Client: What surface does the binder cover on TfoX, the competence protein from an unclassified Treponema?

Consultant: A mostly helical patch of nonpolar and charged side chains, with adjoining loops, met by the second and third helices of this 91-residue minibinder. All structures and binding outcomes here are computed, and none has been measured.

Client: The target sequence is MTSVRDLANIGSVVAAELESVGIETAEELRALGSVRAGIVLKANHFHVCASKLYGLEGAIRGVRWHDIPEDERRRLRRELEGFGGDSQG

The starting binder is DRREEVKRLMLEFLRKSGPEREYEENVRFFENLYDKSPEDFYIVFRFYYKAQRRRLEALAAADPEKAERLREIAKELKRIWRRIKRIFESQ

Predicted complex (target, then binder):
């Protein structure tokens, strides 16, 4: 129903990345959650920085990512990093 | 036992899907994911399979000379994926 391209916080580049790994709708993204979606992207060798992770969560919640509490943002980062994504540069 | 069988299937999948440079990194990524959560491994690997299928289909469409070979690889990946799926569903 709703494309990930139509979500706030999701730009055209991130939308294309999500689509390429089979995450095409807002409902699919919500079902996965931001952390697992980030892990799917990392598994396909896309870089997932903190701001991209927060953008995914903001899109899921329907809020601007800056409005996500800092404690929750830190938890999201720790969960994503716990799955072994480390190549930052 | 079950981890070993999934690992064997996963290694075959990653070897066939390519590219070679990414193989060791991919193995470590998915082994760590499995060790943390077999359920998360299954969910993420399902999307990884879908992504590789999409990639191979796009390459086959863009390169008729390699299309038959790429489609054969896609079928092999599908067979491996179905075996992995069966292991998780038989629990």
């Amino acid at each position: 129903m709703t494309s990930v391209r139509d979500l706030a916080n999701i730009g055209s580049v991130v939308a294309a990345e999500l689509e390429s790994v089979g995450i095409e709708t807002a409902e699919e993204l919500r079902a996965l959650g931001s952390v697992r979606a980030g892990i799917v992207l990392k598994a396909n060798h896309f870089h997932v920085c903190a701001s991209k992770l927060y953008g995914l969560e903001g899109a899921i919640r329907g809020v601007r990512w800056h409005d996500i509490p800092e404690d929750e943002r830190r938890r999201l980062r720790r969960e994503l990093e716990g799955f072994g994504g480390d190549s930052q540069g | 036992d079950r981890r070993e069988e999934v690992k064997r299937l996963m290694l075959e999948f990653l070897r066939k899907s390519g590219p070679e440079r990414e193989y060791e990194e991919n193995v470590r990524f998915f082994e760590n994911l499995y060790d943390k959560s077999p359920e998360d491994f299954y969910i993420v690997f399902r999307f990884y399979y879908k992504a590789q299928r999409r990639r191979l289909e796009a390459l086959a469409a863009a390169d008729p000379e390699k299309a038959e070979r790429l489609r054969e690889i896609a079928k092999e990946l599908k067979r491996i994926w179905r075996r992995i799926k069966r292991i998780f569903e038989s629990q």

Each variant makes swaps in the parent sequence, the best binder so far. Is F29Y with Y48E bad news for binding? F29 rests on target I39, K42 and A43, and Y48 on target A43.

Consultant: Yes, very bad news in the prediction. Y29 shifts to target K42, F83 and G84, E48 hydrogen-bonds to target N44, and binder N26 loses its bond to target H45. Uncovering nonpolar A43 may be the cost.

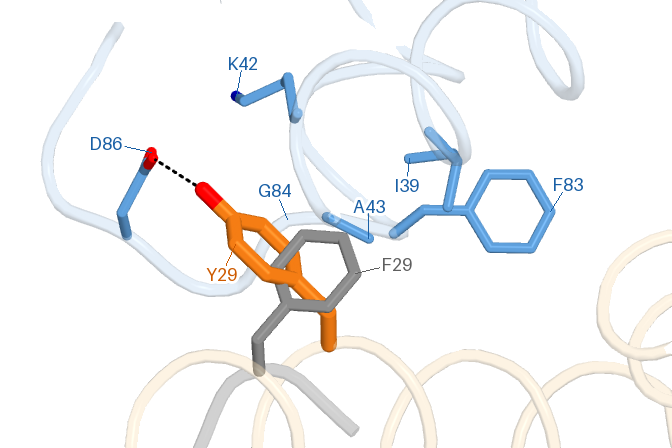
F29Y near target I39, K42, A43 and F83, with the old side chain gray, the new one orange and target residues blue. In every panel, a dashed line is a polar contact in that particular model; only those that persist from model to model count as bonds in the text.

Client: What do L33R and Q52W do to affinity? L33 lies against target I39 and F83, while Q52 grazes target N44.

Consultant: They sharply reduce predicted affinity. R33 keeps only I39, W52 finds no lasting partner, and binder F29 and F30 lose contacts. A charge probably suits this nonpolar spot poorly.

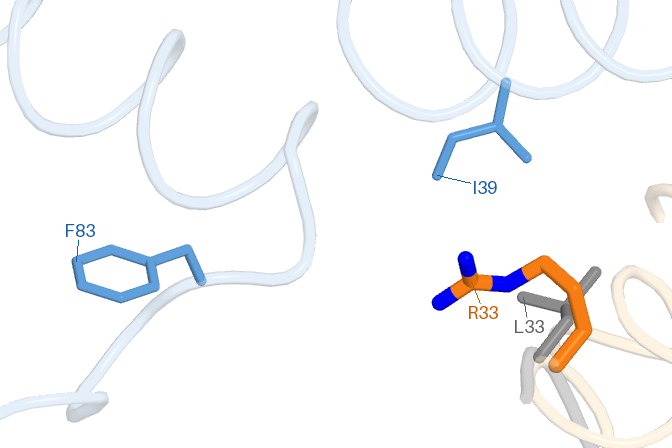
L33R beside target I39 and F83.

Client: Say we make N26Q and R54K. N26 hydrogen-bonds to target H45, and R54 forms a salt bridge with target E24. Gain or loss?

Consultant: No real predicted change. Q26 leans on H45 and bonds to the target's A43 backbone. K54 keeps the bridge and adds target S20, so both seem to fill similar roles.

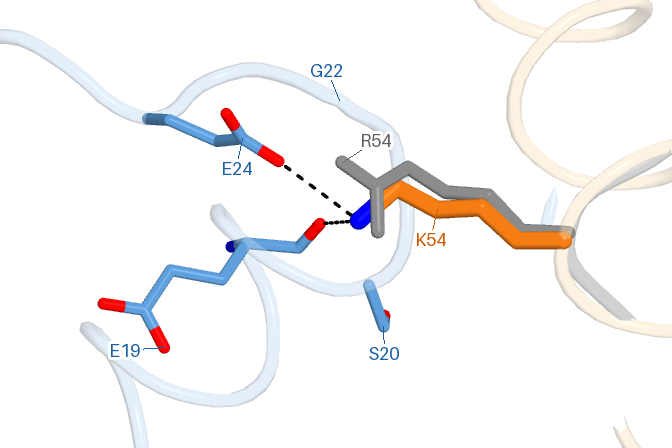
R54K near target S20 and E24.

Client: Are I43T and F47K an upgrade? I43 touches target R36, and F47 nestles among target G22, I23, L32 and V40.

Consultant: No, a large predicted downgrade, with no reliable binding arrangement. Putting lysine into that hydrophobic site is a likely cause, though I43T may contribute.

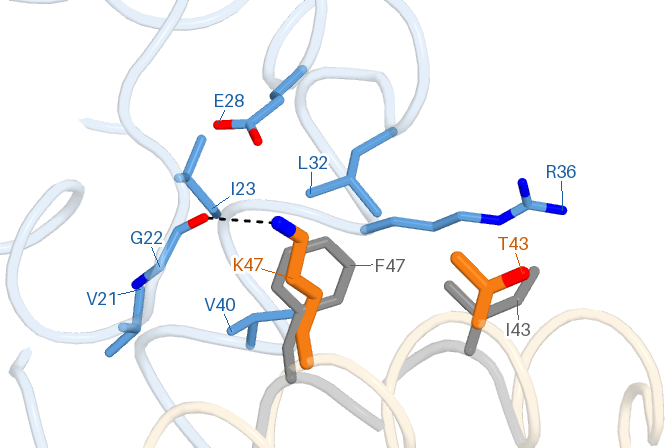
F47K and I43T with target I23, L32, R36 and V40.

Client: Is binding lost with L33V and D40S? L33 meets target I39 and F83; D40 touches F83 and forms a salt bridge with target R36.

Consultant: No, predicted binding is preserved. Both new residues touch F83, as does binder S37, and S40 hydrogen-bonds to R36. The salt bridge looks dispensable.

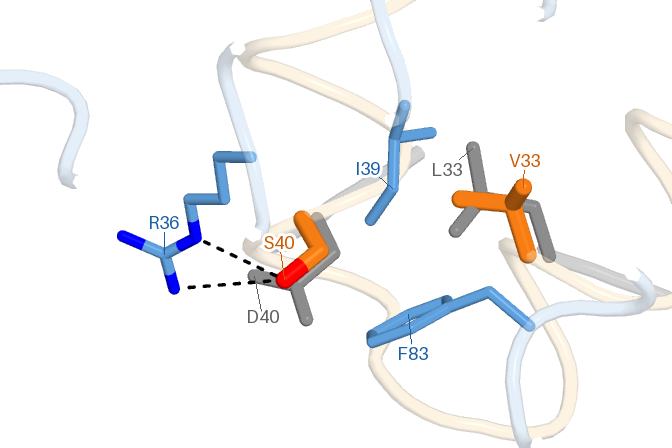
D40S and L33V near target R36, I39 and F83.

Client: Are F30L and R54Y bad news? F30 covers target A43, and R54 pairs with target E24.

Consultant: Neither good nor bad, as modelled. L30 has no steady partner, but Y54 hydrogen-bonds to E24 and lies on target S20 and G22, which may compensate.

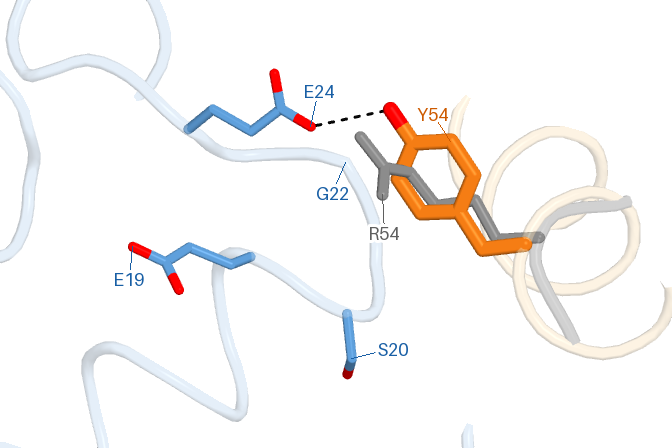
R54Y near target S20, G22 and E24.

Client: How do E25L and V44P affect affinity? E25 brushes target H45, and V44 sits against target I39 and V40.

Consultant: Predicted affinity falls steeply. P44 keeps both contacts, but L25 holds none and binder I43 leaves target R36. Proline may distort the third helix, since it lacks a backbone hydrogen-bond donor.

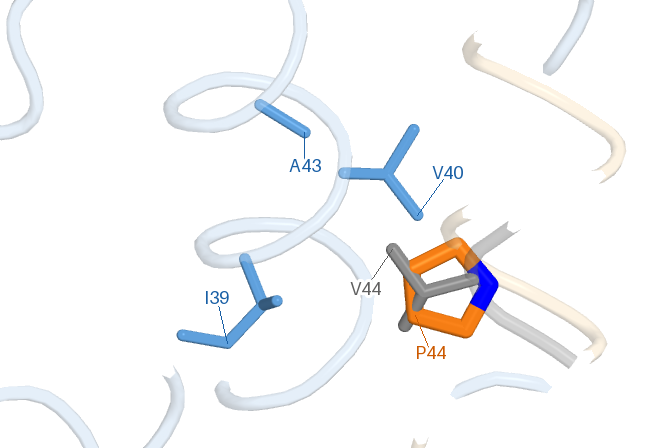
V44P beside target I39, V40 and A43.

Client: Suppose we make E25A and F30I, where the old residues skim target H45 and cover target A43, respectively. Gain or loss?

Consultant: A large predicted loss. Neither replacement keeps steady contact, and binder N26 loses its bond to H45. Since F30L also gave up A43 in a tolerated variant, I suspect isoleucine's branching or the loss of a polar residue at 25.

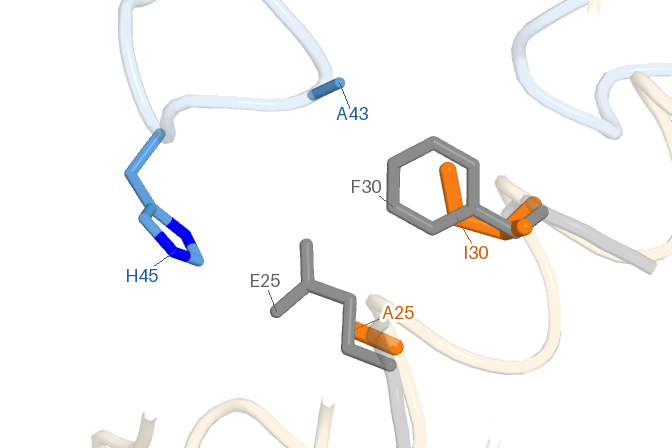
F30I and E25A near target A43 and H45.

Client: Are V44W and K50Y an upgrade? V44 contacts target I39 and V40, and K50 just reaches target G22.

Consultant: No, a severe predicted downgrade, without a dependable pose. Tryptophan is probably too bulky for valine's space, although K50Y could share the blame.

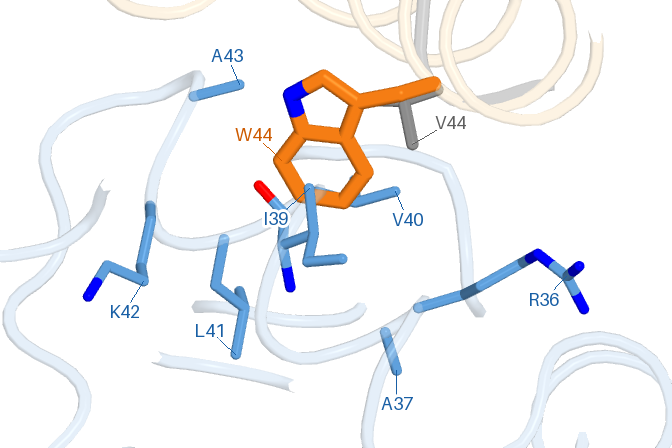
V44W, overlaid on the parent's pose, near target I39, V40 and A43.

Client: Does binding decline with D40T and R54K? D40 meets target R36 and F83, and R54 bridges to target E24.

Consultant: No, predicted binding improves, and this becomes the parent sequence. T40 touches only F83, K54 keeps E24 and adds target S20, and binder F29 slips off target I39. R54K was in a neutral variant earlier, which hints at a benefit from removing the charge at 40, but neither swap is isolated.

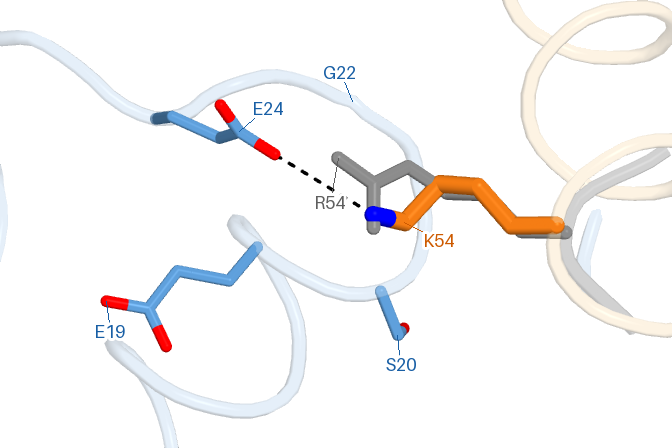
R54K beside target E19, S20, G22 and E24.

Client: Are T40L and F47Y bad news? T40 touches target F83, and F47 sits among target G22, I23, L32 and V40.

Consultant: No, good news in the prediction, and both enter the parent sequence. L40 spans target R36, I39 and F83. Y47 keeps the ring's contacts, while binder K50 settles on G22 and hydrogen-bonds to its backbone. Fuller nonpolar packing may help, though the credit cannot be divided.

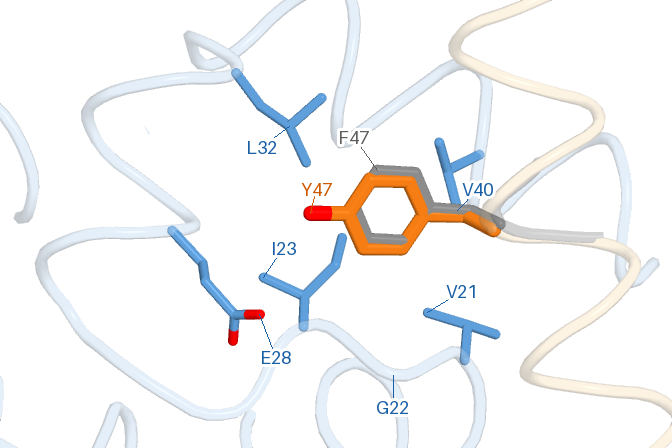
F47Y among target G22, I23, L32 and V40.

Client: What do A51Y and K54Q do to affinity? A51 touches target V21, while K54 meets target S20 and bridges to target E24.

Consultant: They reduce predicted affinity. Y51 turns to target N44, Q54 only grazes S20, and binder Y48 and K50 lose packing. Crowding at 51 or losing E24 could explain it.

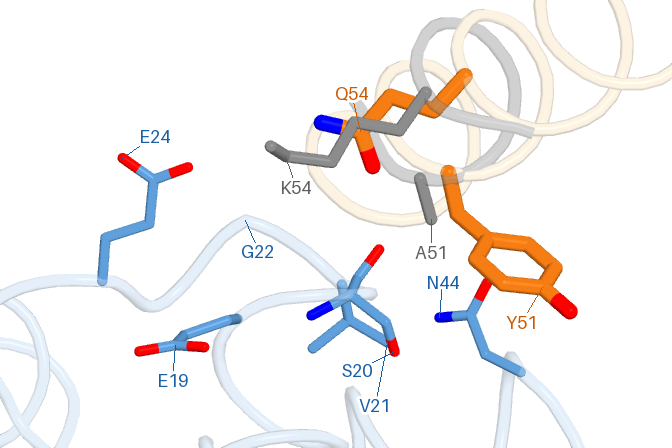
A51Y and K54Q near target S20, V21, E24 and N44.

Client: Say we introduce E22L and N32M. E22 lies on target H45 and hydrogen-bonds to it, and N32 skims target F83. Gain or loss?

Consultant: No real change is expected, so the parent sequence stays. L22 keeps H45 without the bond, M32 rests on F83, and binder F29 regains target I39. Added packing may offset the missing bond.

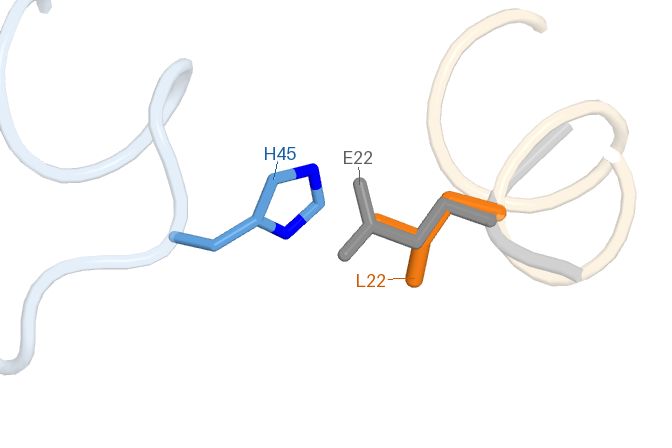
E22L beside target H45.

Client: Is E22L with E25Q an upgrade? Both glutamates now lie against target H45.

Consultant: More of a predicted sidegrade. L22 and Q25 both stay on H45, suggesting neither charge is essential.

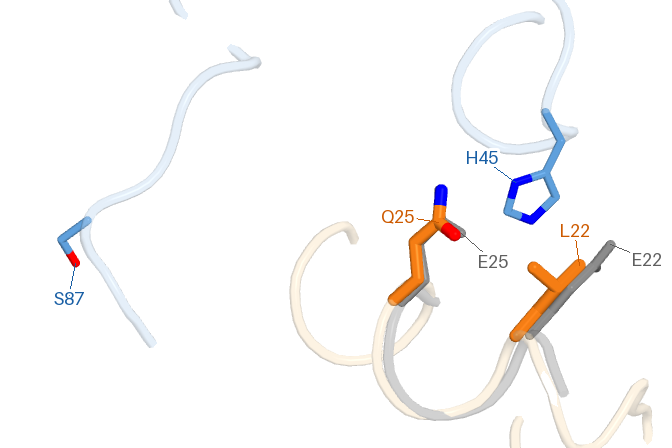
E22L and E25Q near target H45 and S87.

Client: Is binding lost with R21E and E22L? R21 has no steady partner, and E22 bonds to target H45.

Consultant: No, it holds in the prediction. E21 also stays free of the target, and L22 still touches H45, so E22's hydrogen bond seems optional.

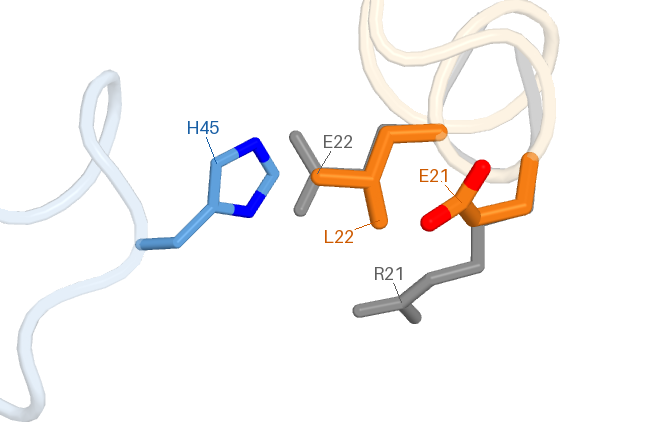
E22L and R21E with target H45.

Client: Are N32F and L33F bad news? N32 brushes target F83, and L33 now touches only target I39.

Consultant: Yes, predicted binding weakens. F32 skims F83 and target G85, F33 reaches I39 and F83, and binder Y48 leaves target A43. The contacts explain little, though adjacent rings might shift the fit.

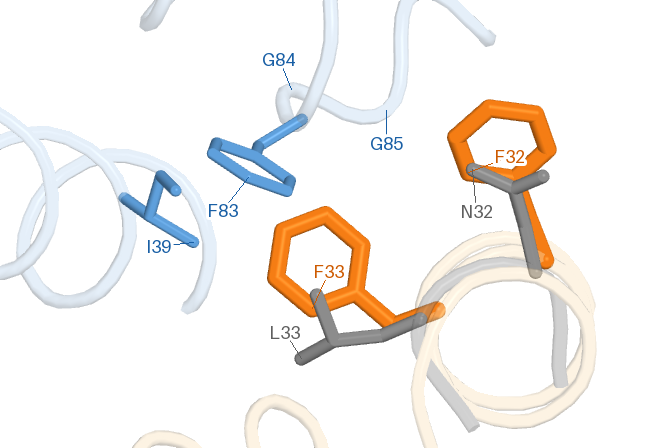
L33F and N32F near target I39, F83 and G85.

Client: Which design is best overall?

Consultant: The one carrying D40L, F47Y and R54K, with a confidently modelled interface and far better predicted binding than the start. Its sequence is DRREEVKRLMLEFLRKSGPEREYEENVRFFENLYDKSPELFYIVFRYYYKAQRKRLEALAAADPEKAERLREIAKELKRIWRRIKRIFESQ

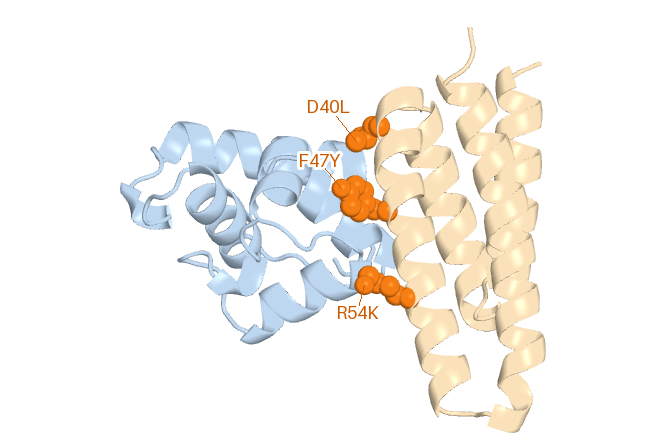
The final complex, with the target pale blue, the binder pale orange and side chains that differ from the start as orange spheres.

Client: What does this target want from a binder?

Consultant: The predictions favor a hydrophobic center: an aromatic ring at binder 47 against target I23, L32 and V40, compact valine at 44 on target I39 and V40, and leucine at 40 across target R36, I39 and F83. They also favor keeping binder F29 and Y48 over target A43, and a modest nonpolar residue at 33.

At the edges, they favor binder K50 by target G22 and E28, a small residue at 51, a partner for target E24 at 54, such as lysine, and polar residues at 25 and 26 beside target H45. Binder 21 and 22 look forgiving. Since the swaps come in pairs, the cautions are tentative: avoid charge at 33, 47 or 48, proline or tryptophan at 44, isoleucine at 30, and added bulky rings at 32, 33 or 51.